# Designing a Two-Helix Binder for Translation Initiation Factor IF-3

The target is translation initiation factor IF-3 from Phytoplasma, possibly one domain of it.

Target sequence: MSIKYKKNKNKDNFKENKVMDILYNEKIPQGEYLLIDENGEKLGIFDKSLIMNISSEKETDALLISANSSPKVVRLMNYSKFRYQHQKKLKQIKKKQNQIVIKKISMSPNIQDNDLFNTQIPKARNFLIKNNKVKIIIIFRGRMIQHTDLGTYILNKIISNVQDIAIIDTSLKMEGNQMIAFLSPKIKKNN

Starting design: MTEKEKRILELVQLMKLVAEQFVEEMTDAIENGASDEEKKELTTFTSDMMGVLGINLQLAIDQ

The two are predicted to dock like this:
Amino acid sequence: MSIKYKKNKNKDNFKENKVMDILYNEKIPQGEYLLIDENGEKLGIFDKSLIMNISSEKETDALLISANSSPKVVRLMNYSKFRYQHQKKLKQIKKKQNQIVIKKISMSPNIQDNDLFNTQIPKARNFLIKNNKVKIIIIFRGRMIQHTDLGTYILNKIISNVQDIAIIDTSLKMEGNQMIAFLSPKIKKNN
Amino acid sequence: MTEKEKRILELVQLMKLVAEQFVEEMTDAIENGASDEEKKELTTFTSDMMGVLGINLQLAIDQ
Repeated sequence: MSIKYKKNKNKDNFKENKVMDILYNEKIPQGEYLLIDENGEKLGIFDKSLIMNISSEKETDALLISANSSPKVVRLMNYSKFRYQHQKKLKQIKKKQNQIVIKKISMSPNIQDNDLFNTQIPKARNFLIKNNKVKIIIIFRGRMIQHTDLGTYILNKIISNVQDIAIIDTSLKMEGNQMIAFLSPKIKKNN
Repeated sequence: MTEKEKRILELVQLMKLVAEQFVEEMTDAIENGASDEEKKELTTFTSDMMGVLGINLQLAIDQ
């Protein structure tokens, strides 16, 4: 026995619809499965035909929920309810991924060019591309507080390297021994 | 990367995100005094959702 290709039935459905397929009722491949009721109670091992009879008698649906186990597992449940909840959850998750977050990047005013250009600036660019705000913090320790010009230089380098995808939110400012700047991603509708 | 490889990584990332969301939701449920039945319902739905993701990952690998 093998899982039948979805290609014959789902050419348009698979590409048209969703990130995922839900194999339910007639879409379940031929084979034997452990059948579980809505409450997780094991009903036994049955072939597809008998599962379809059982689901019909109980006026419910059958969904394939595990294909990597031995035996594979089918659960009785309401497909329409599960599909709705499944899609709702996925939308929730994608919405959270797109929330704007302030990411912090801190560095020393004597940062080496290799670290600045090959690590810190790419890190800032990646955060901005993902629609996050970036807080740049330059921390002056000891005598370095006498060299705020180094901090200004570094901030100007960062700004010039991200200005294609970001704008500066606020004027550069000192808070104690820290020089701070905020960068915001440009609005994507212009691109 | 190939489209097959991009699909595989997309599904794996989605499984990670579903698991992270489950941690948040179960933590909130416990902190708010949720009943055992409410926790069981959350667990069952998450488990079924992960099962569907796993099936789709297997299909992507086998295409």

Structures and outcomes alike are computed, not measured: each edit's effect is inferred from how a structure prediction model rates the interface.

## The middle of helix 2

The starting design is the first working design, and an edit is carried forward only if its variant ranks better. Met49, on the binder's helix 2, rests against the target's His86, Lys89 and Leu90. What happens with Met49Tyr, which swaps a flexible, greasy side chain for an aromatic ring with a hydroxyl?

Prediction: the variant ranks better, and Tyr49 joins the working design. The new side chain lies against the target's Met20, Phe82, His86 and Lys89, and hydrogen-bonds to His86. A likely reason is that tyrosine combines a broad nonpolar surface with a polar group, suiting a patch that is itself mixed.

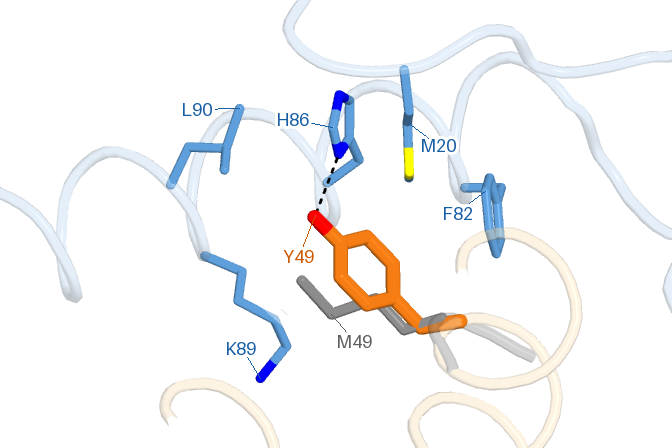
Met49Tyr, with the old side chain in gray, the new one in orange, and the target's Met20, Phe82, His86, Lys89 and Leu90 in blue. The close-ups each come from a single predicted structure, whose polar contacts are dashed; the discussion ignores those that don't recur across predictions.

Tyr49 now offers both a ring and a hydroxyl. Does the site need both? Tyr49Ser keeps a hydroxyl but removes the ring that covers Met20, Phe82, His86 and Lys89 of the target.

Prediction: affinity falls, so Tyr49 stays. Ser49 still hydrogen-bonds to the target's His86, but its contacts with the other three residues are gone. The hydrogen bond alone appears not to make up for the lost surface.

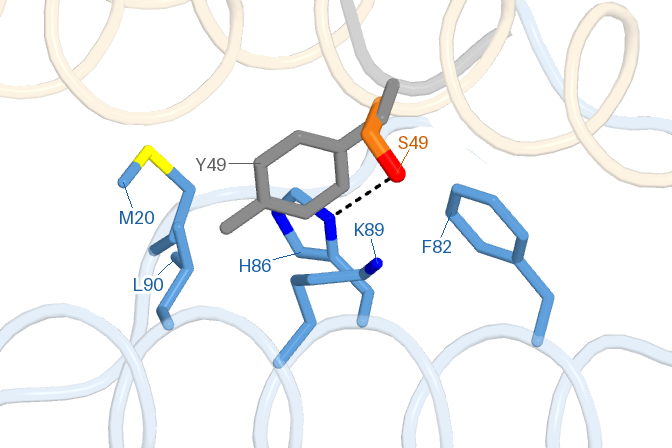
Tyr49Ser beside the target's Met20, Phe82, His86, Lys89 and Leu90.

The opposite test is Tyr49Phe, which keeps the ring and drops the hydroxyl. Tyr49 starts from the same four target neighbors and its hydrogen bond to His86. Is the ring enough?

Prediction: this variant also ranks worse, and the working design is unchanged. Phe49 covers the target's Met20, His86, Lys89 and Leu90, so plenty of nonpolar contact survives, but the hydrogen bond to His86 does not. Its loss is a plausible cause, though small shifts elsewhere in the interface may contribute.

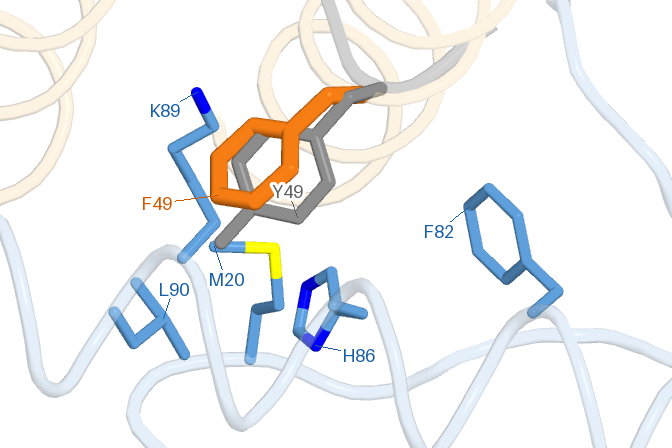
Tyr49Phe beside the target's Met20, Phe82, His86, Lys89 and Leu90.

One turn earlier on helix 2, the binder's Phe45 sits against the target's Phe82, Gln85 and Lys89. Would a larger aromatic side chain do more here? The edit is Phe45Trp.

Prediction: the variant is expected to be a much weaker binder, and Phe45 remains. Trp45 still meets the target's Gln85 and Lys89 but loses Phe82. Tryptophan's extra bulk probably fits this spot poorly, so more aromatic surface does not mean more useful contact.

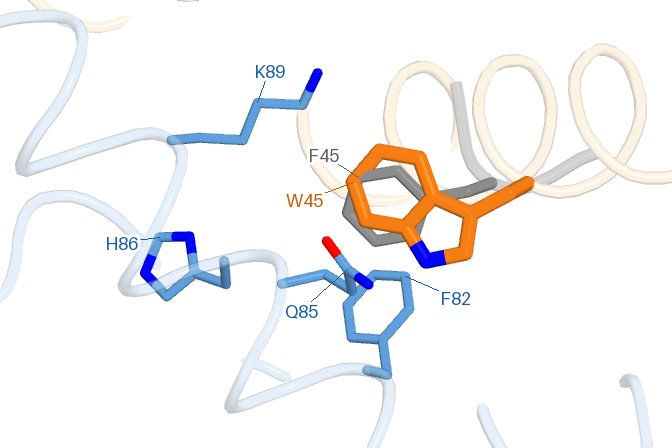
Phe45Trp beside the target's Phe82, Gln85, His86 and Lys89.

## The strand-facing side of helix 2

Further along helix 2, the binder's Ile55 nestles against Leu64, Ile65, Ser66 and Ala67 of the target. Methionine is also nonpolar, but longer and unbranched. Can Ile55Met serve as well?

Prediction: it ranks worse, and Ile55 is kept. Met55 reaches the same four target residues, so its own contacts do not explain the drop. One change appears elsewhere: the binder's Asp48 no longer lies against the target's Arg75, though whether that matters is unclear.

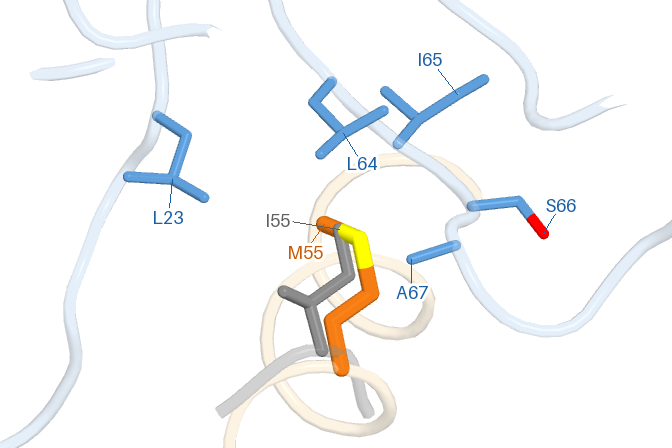
Ile55Met beside the target's Leu23, Leu64, Ile65, Ser66 and Ala67.

Nearby, the binder's Val52 touches Met20, Ile22 and Phe82 of the target. Val52Ile adds a single carbon to a side chain that is already branched and nonpolar. Does the extra size help?

Prediction: affinity is essentially unchanged, so the edit is not carried forward. Ile52 meets the same three target residues. The two side chains are so alike in character that a near tie is unsurprising.

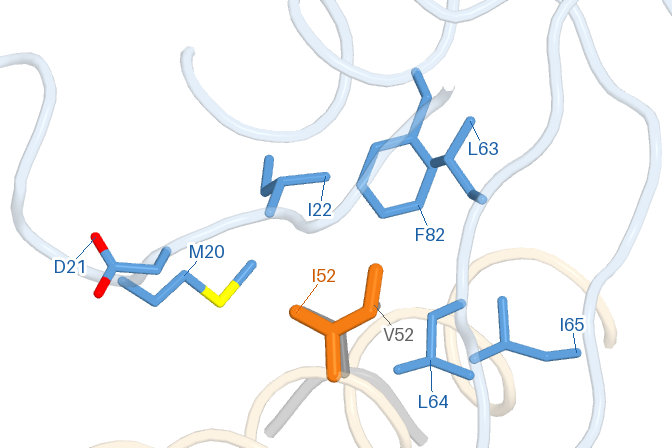
Val52Ile beside the target's Met20, Asp21, Ile22, Leu63, Leu64, Ile65 and Phe82.

The binder's Asp48 forms a salt bridge with the target's Arg75 and also lies against Ile65. Asparagine is nearly the same size but carries no charge. How much depends on that charge in Asp48Asn?

Prediction: a great deal, it seems. The variant ranks far worse, and Asp48 stays. Asn48 loses contact with both Arg75 and Ile65, settling against the target's Met77 instead. Because size barely changes, the missing negative charge opposite an arginine is the likely reason.

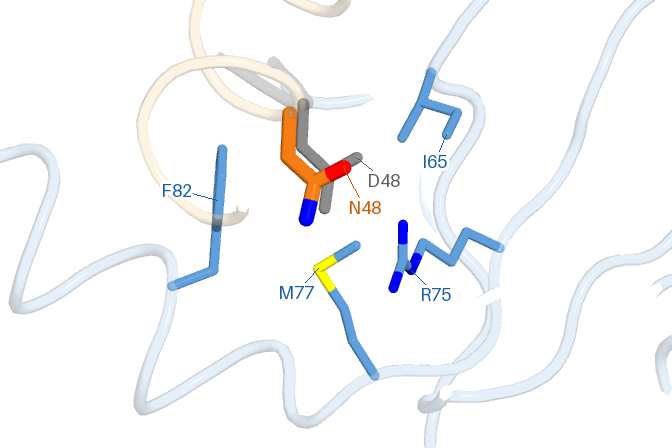
Asp48Asn beside the target's Ile65, Arg75, Met77 and Phe82.

## The first half of helix 1

On the binder's other helix, Leu14 has one target neighbor, Leu90. What might Leu14Tyr bring, with a larger, aromatic side chain?

Prediction: the variant is expected to be a stronger binder, and Tyr14 joins Tyr49 in the working design. Tyr14 rests against both Leu90 and Ile93 of the target. Its greater reach across this nonpolar patch probably helps. On helix 2, Val52 also picks up contact with the target's Leu63.

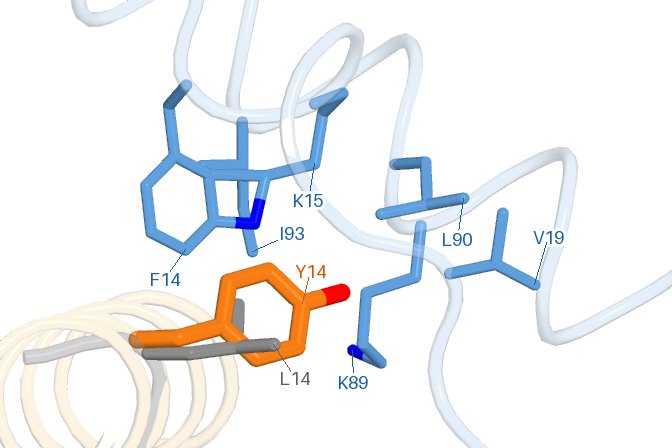
Leu14Tyr beside the target's Phe14, Lys15, Val19, Lys89, Leu90 and Ile93.

Two turns earlier on helix 1, the binder's Arg7 makes only light contact with the target's Lys18, Val19 and Met20. Could a nonpolar residue do better beside that valine and methionine? The edit is Arg7Ile.

Prediction: predicted affinity falls sharply, and Arg7 is retained. Ile7 has no lasting contact with the target. An isoleucine is shorter than an arginine and cannot hydrogen-bond through its side chain, which may be why it finds no hold here. Still, the contacts lost are slight, so they only partly explain so large a drop.

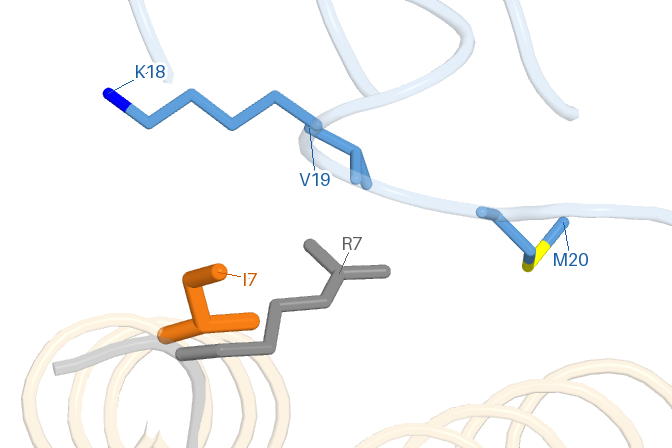
Arg7Ile beside the target's Lys18, Val19 and Met20.

## Across both helices

With Tyr14 in place, the binder's Val52 touches Met20, Ile22 and Leu63 of the target. Does Val52Ile fare differently in this changed setting?

Prediction: the two versions rank about level, and Val52 stays. Ile52 keeps Met20 and Ile22 but meets the target's Phe82 rather than Leu63. One nonpolar neighbor replaces another, consistent with little net change.

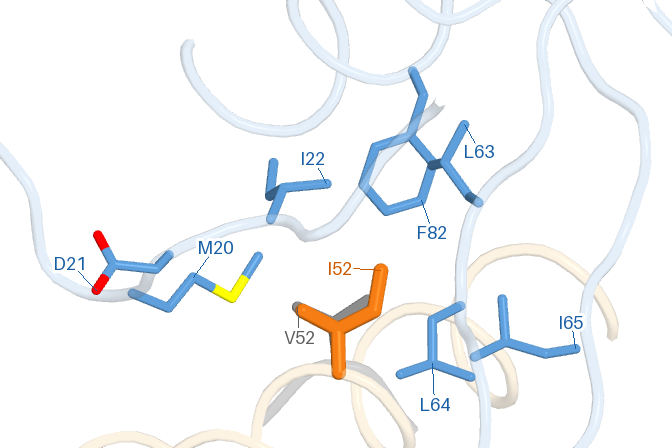
Val52Ile, tried with Tyr14 present, beside the target's Met20, Asp21, Ile22, Leu63, Leu64, Ile65 and Phe82.

The binder's Glu10, on helix 1, has no lasting contact with the target. Glu10Arg reverses its charge. Does that matter at a position standing clear of the partner?

Prediction: hardly at all. The variant ranks about the same, and Glu10 is left alone. Arg10 makes no lasting contact either, so the new charge has no evident partner on the target.

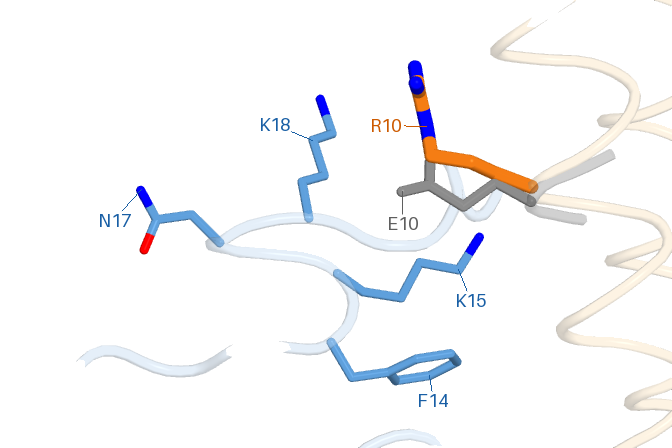
Glu10Arg beside the target's Phe14, Lys15, Asn17 and Lys18.

Back on helix 2, the binder's Tyr49 still covers Met20, Phe82, His86 and Lys89 of the target and hydrogen-bonds to His86. With a lysine so close, could an acidic side chain be an improvement? The edit is Tyr49Glu.

Prediction: the variant ranks far worse, so Tyr49 holds its place. Glu49 does form a salt bridge with the target's Lys89 and keeps a hydrogen bond to His86, yet the broad ring contacts vanish. The polar gains apparently cannot replace that nonpolar cover.

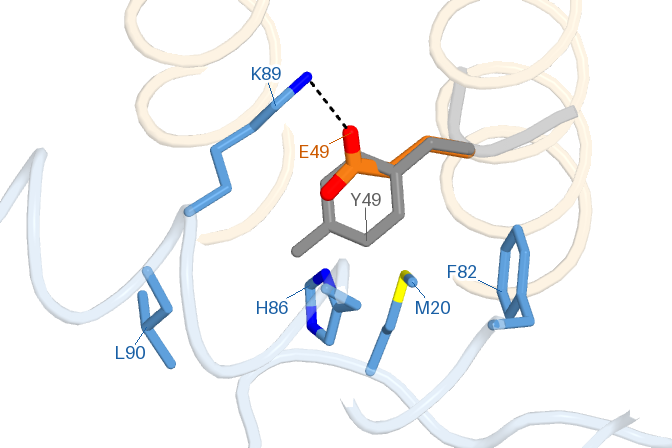
Tyr49Glu beside the target's Met20, Phe82, His86, Lys89 and Leu90.

Ile55Met can also be asked again now that Tyr14 is present. The binder's Ile55 still rests against the target's Leu64, Ile65, Ser66 and Ala67. Is methionine any more welcome?

Prediction: no, the variant is again expected to be a weaker binder, and Ile55 remains. Met55 touches the same four residues, so the local contacts once more leave the result unexplained. This time the change elsewhere is that Val52 loses the target's Leu63.

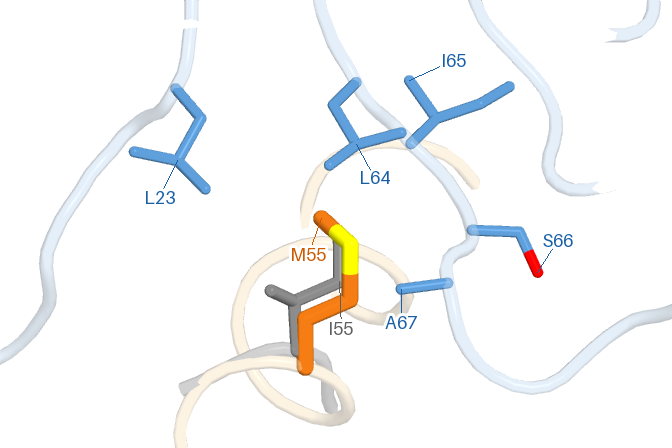
Ile55Met, tried with Tyr14 present, beside the target's Leu23, Leu64, Ile65, Ser66 and Ala67.

Next to Phe45 on helix 2, the binder's Thr46 has no lasting contact with the target. Thr46Asn exchanges it for a side chain ending in an amide. Can a position that contributes no contact be put to work?

Prediction: the variant ranks better, and Asn46 enters the working design. Asn46 hydrogen-bonds to the target's Lys89. This added polar contact is the likely benefit. On helix 1, the binder's Gln21 exchanges its hydrogen bond to Lys89 for one to Lys96.

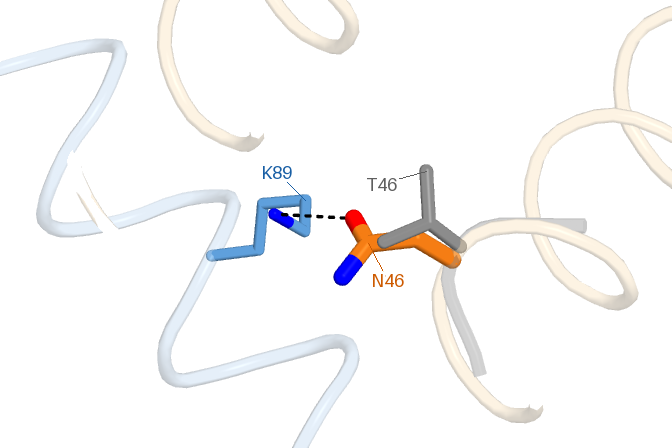
Thr46Asn beside the target's Lys89.

On helix 1, the binder's Tyr14 now lies against Val19, Leu90 and Ile93 of the target. All three are nonpolar, so would a compact aliphatic side chain suffice? The edit is Tyr14Ile.

Prediction: predicted affinity drops steeply, and Tyr14 is kept. Ile14 retains only a faint contact with the target's Val19, losing Leu90 and Ile93. Being nonpolar is seemingly not enough; the side chain must also be large enough to span the patch.

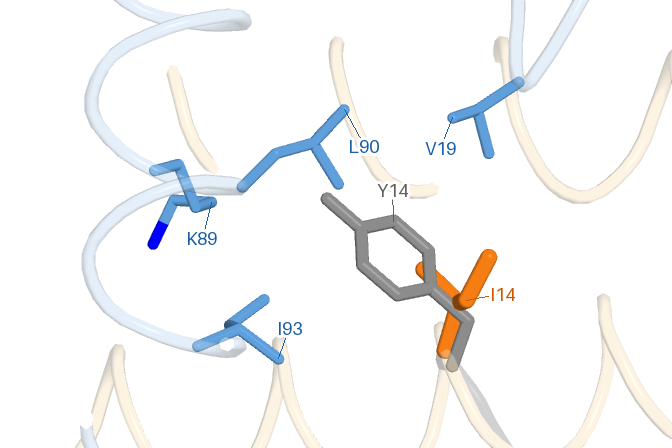
Tyr14Ile beside the target's Val19, Lys89, Leu90 and Ile93.

The best design overall is therefore the working design carrying Met49Tyr, Leu14Tyr and Thr46Asn. It ranks far better than the starting design, and its modelled interface is confident.

Final design: MTEKEKRILELVQYMKLVAEQFVEEMTDAIENGASDEEKKELTTFNSDYMGVLGINLQLAIDQ

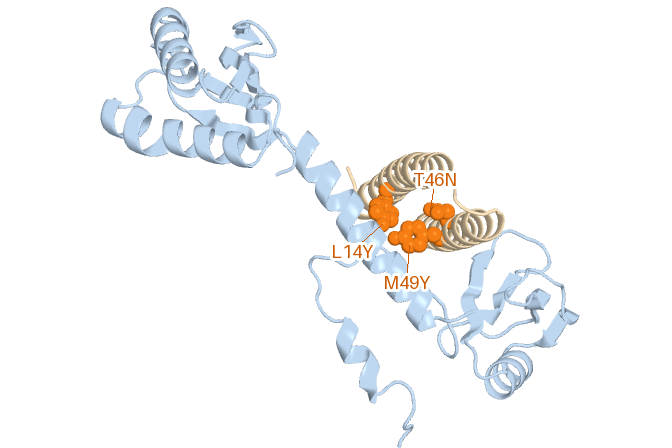
The whole final complex, with the target in pale blue, the binder in pale orange, and the side chains that differ from the start as orange spheres.

## What this target wants from a binder

The predictions favor a binder whose two helices combine well-sized nonpolar contacts with a few well-placed polar ones.

On helix 2, position 49 favors tyrosine: serine, phenylalanine and glutamate each keep part of what it offers, and all rank worse. Position 45 favors phenylalanine over the bulkier tryptophan. Position 48 calls for a negative charge facing the target's Arg75. Position 55 prefers isoleucine to methionine, for reasons the contacts do not reveal, while position 52 accepts valine or isoleucine equally. At position 46, asparagine gains a hydrogen bond to the target's Lys89 that threonine lacks.

On helix 1, position 14 favors a large aromatic side chain over leucine or isoleucine, and position 7 favors arginine over isoleucine, though its light contacts leave the size of that preference partly unexplained. Position 10 tolerates either charge.

The target also presents several lysines to helix 1. The binder's Glu24 and Glu25 form salt bridges with Lys96 and Lys89, a sensible match of charge, though no variant tests either position.

What the predictions advise against is removing the charge at 48, trading the ring at 49 for purely polar contact, shrinking the side chain at 14, or assuming that a bigger one is always better, as position 45 warns.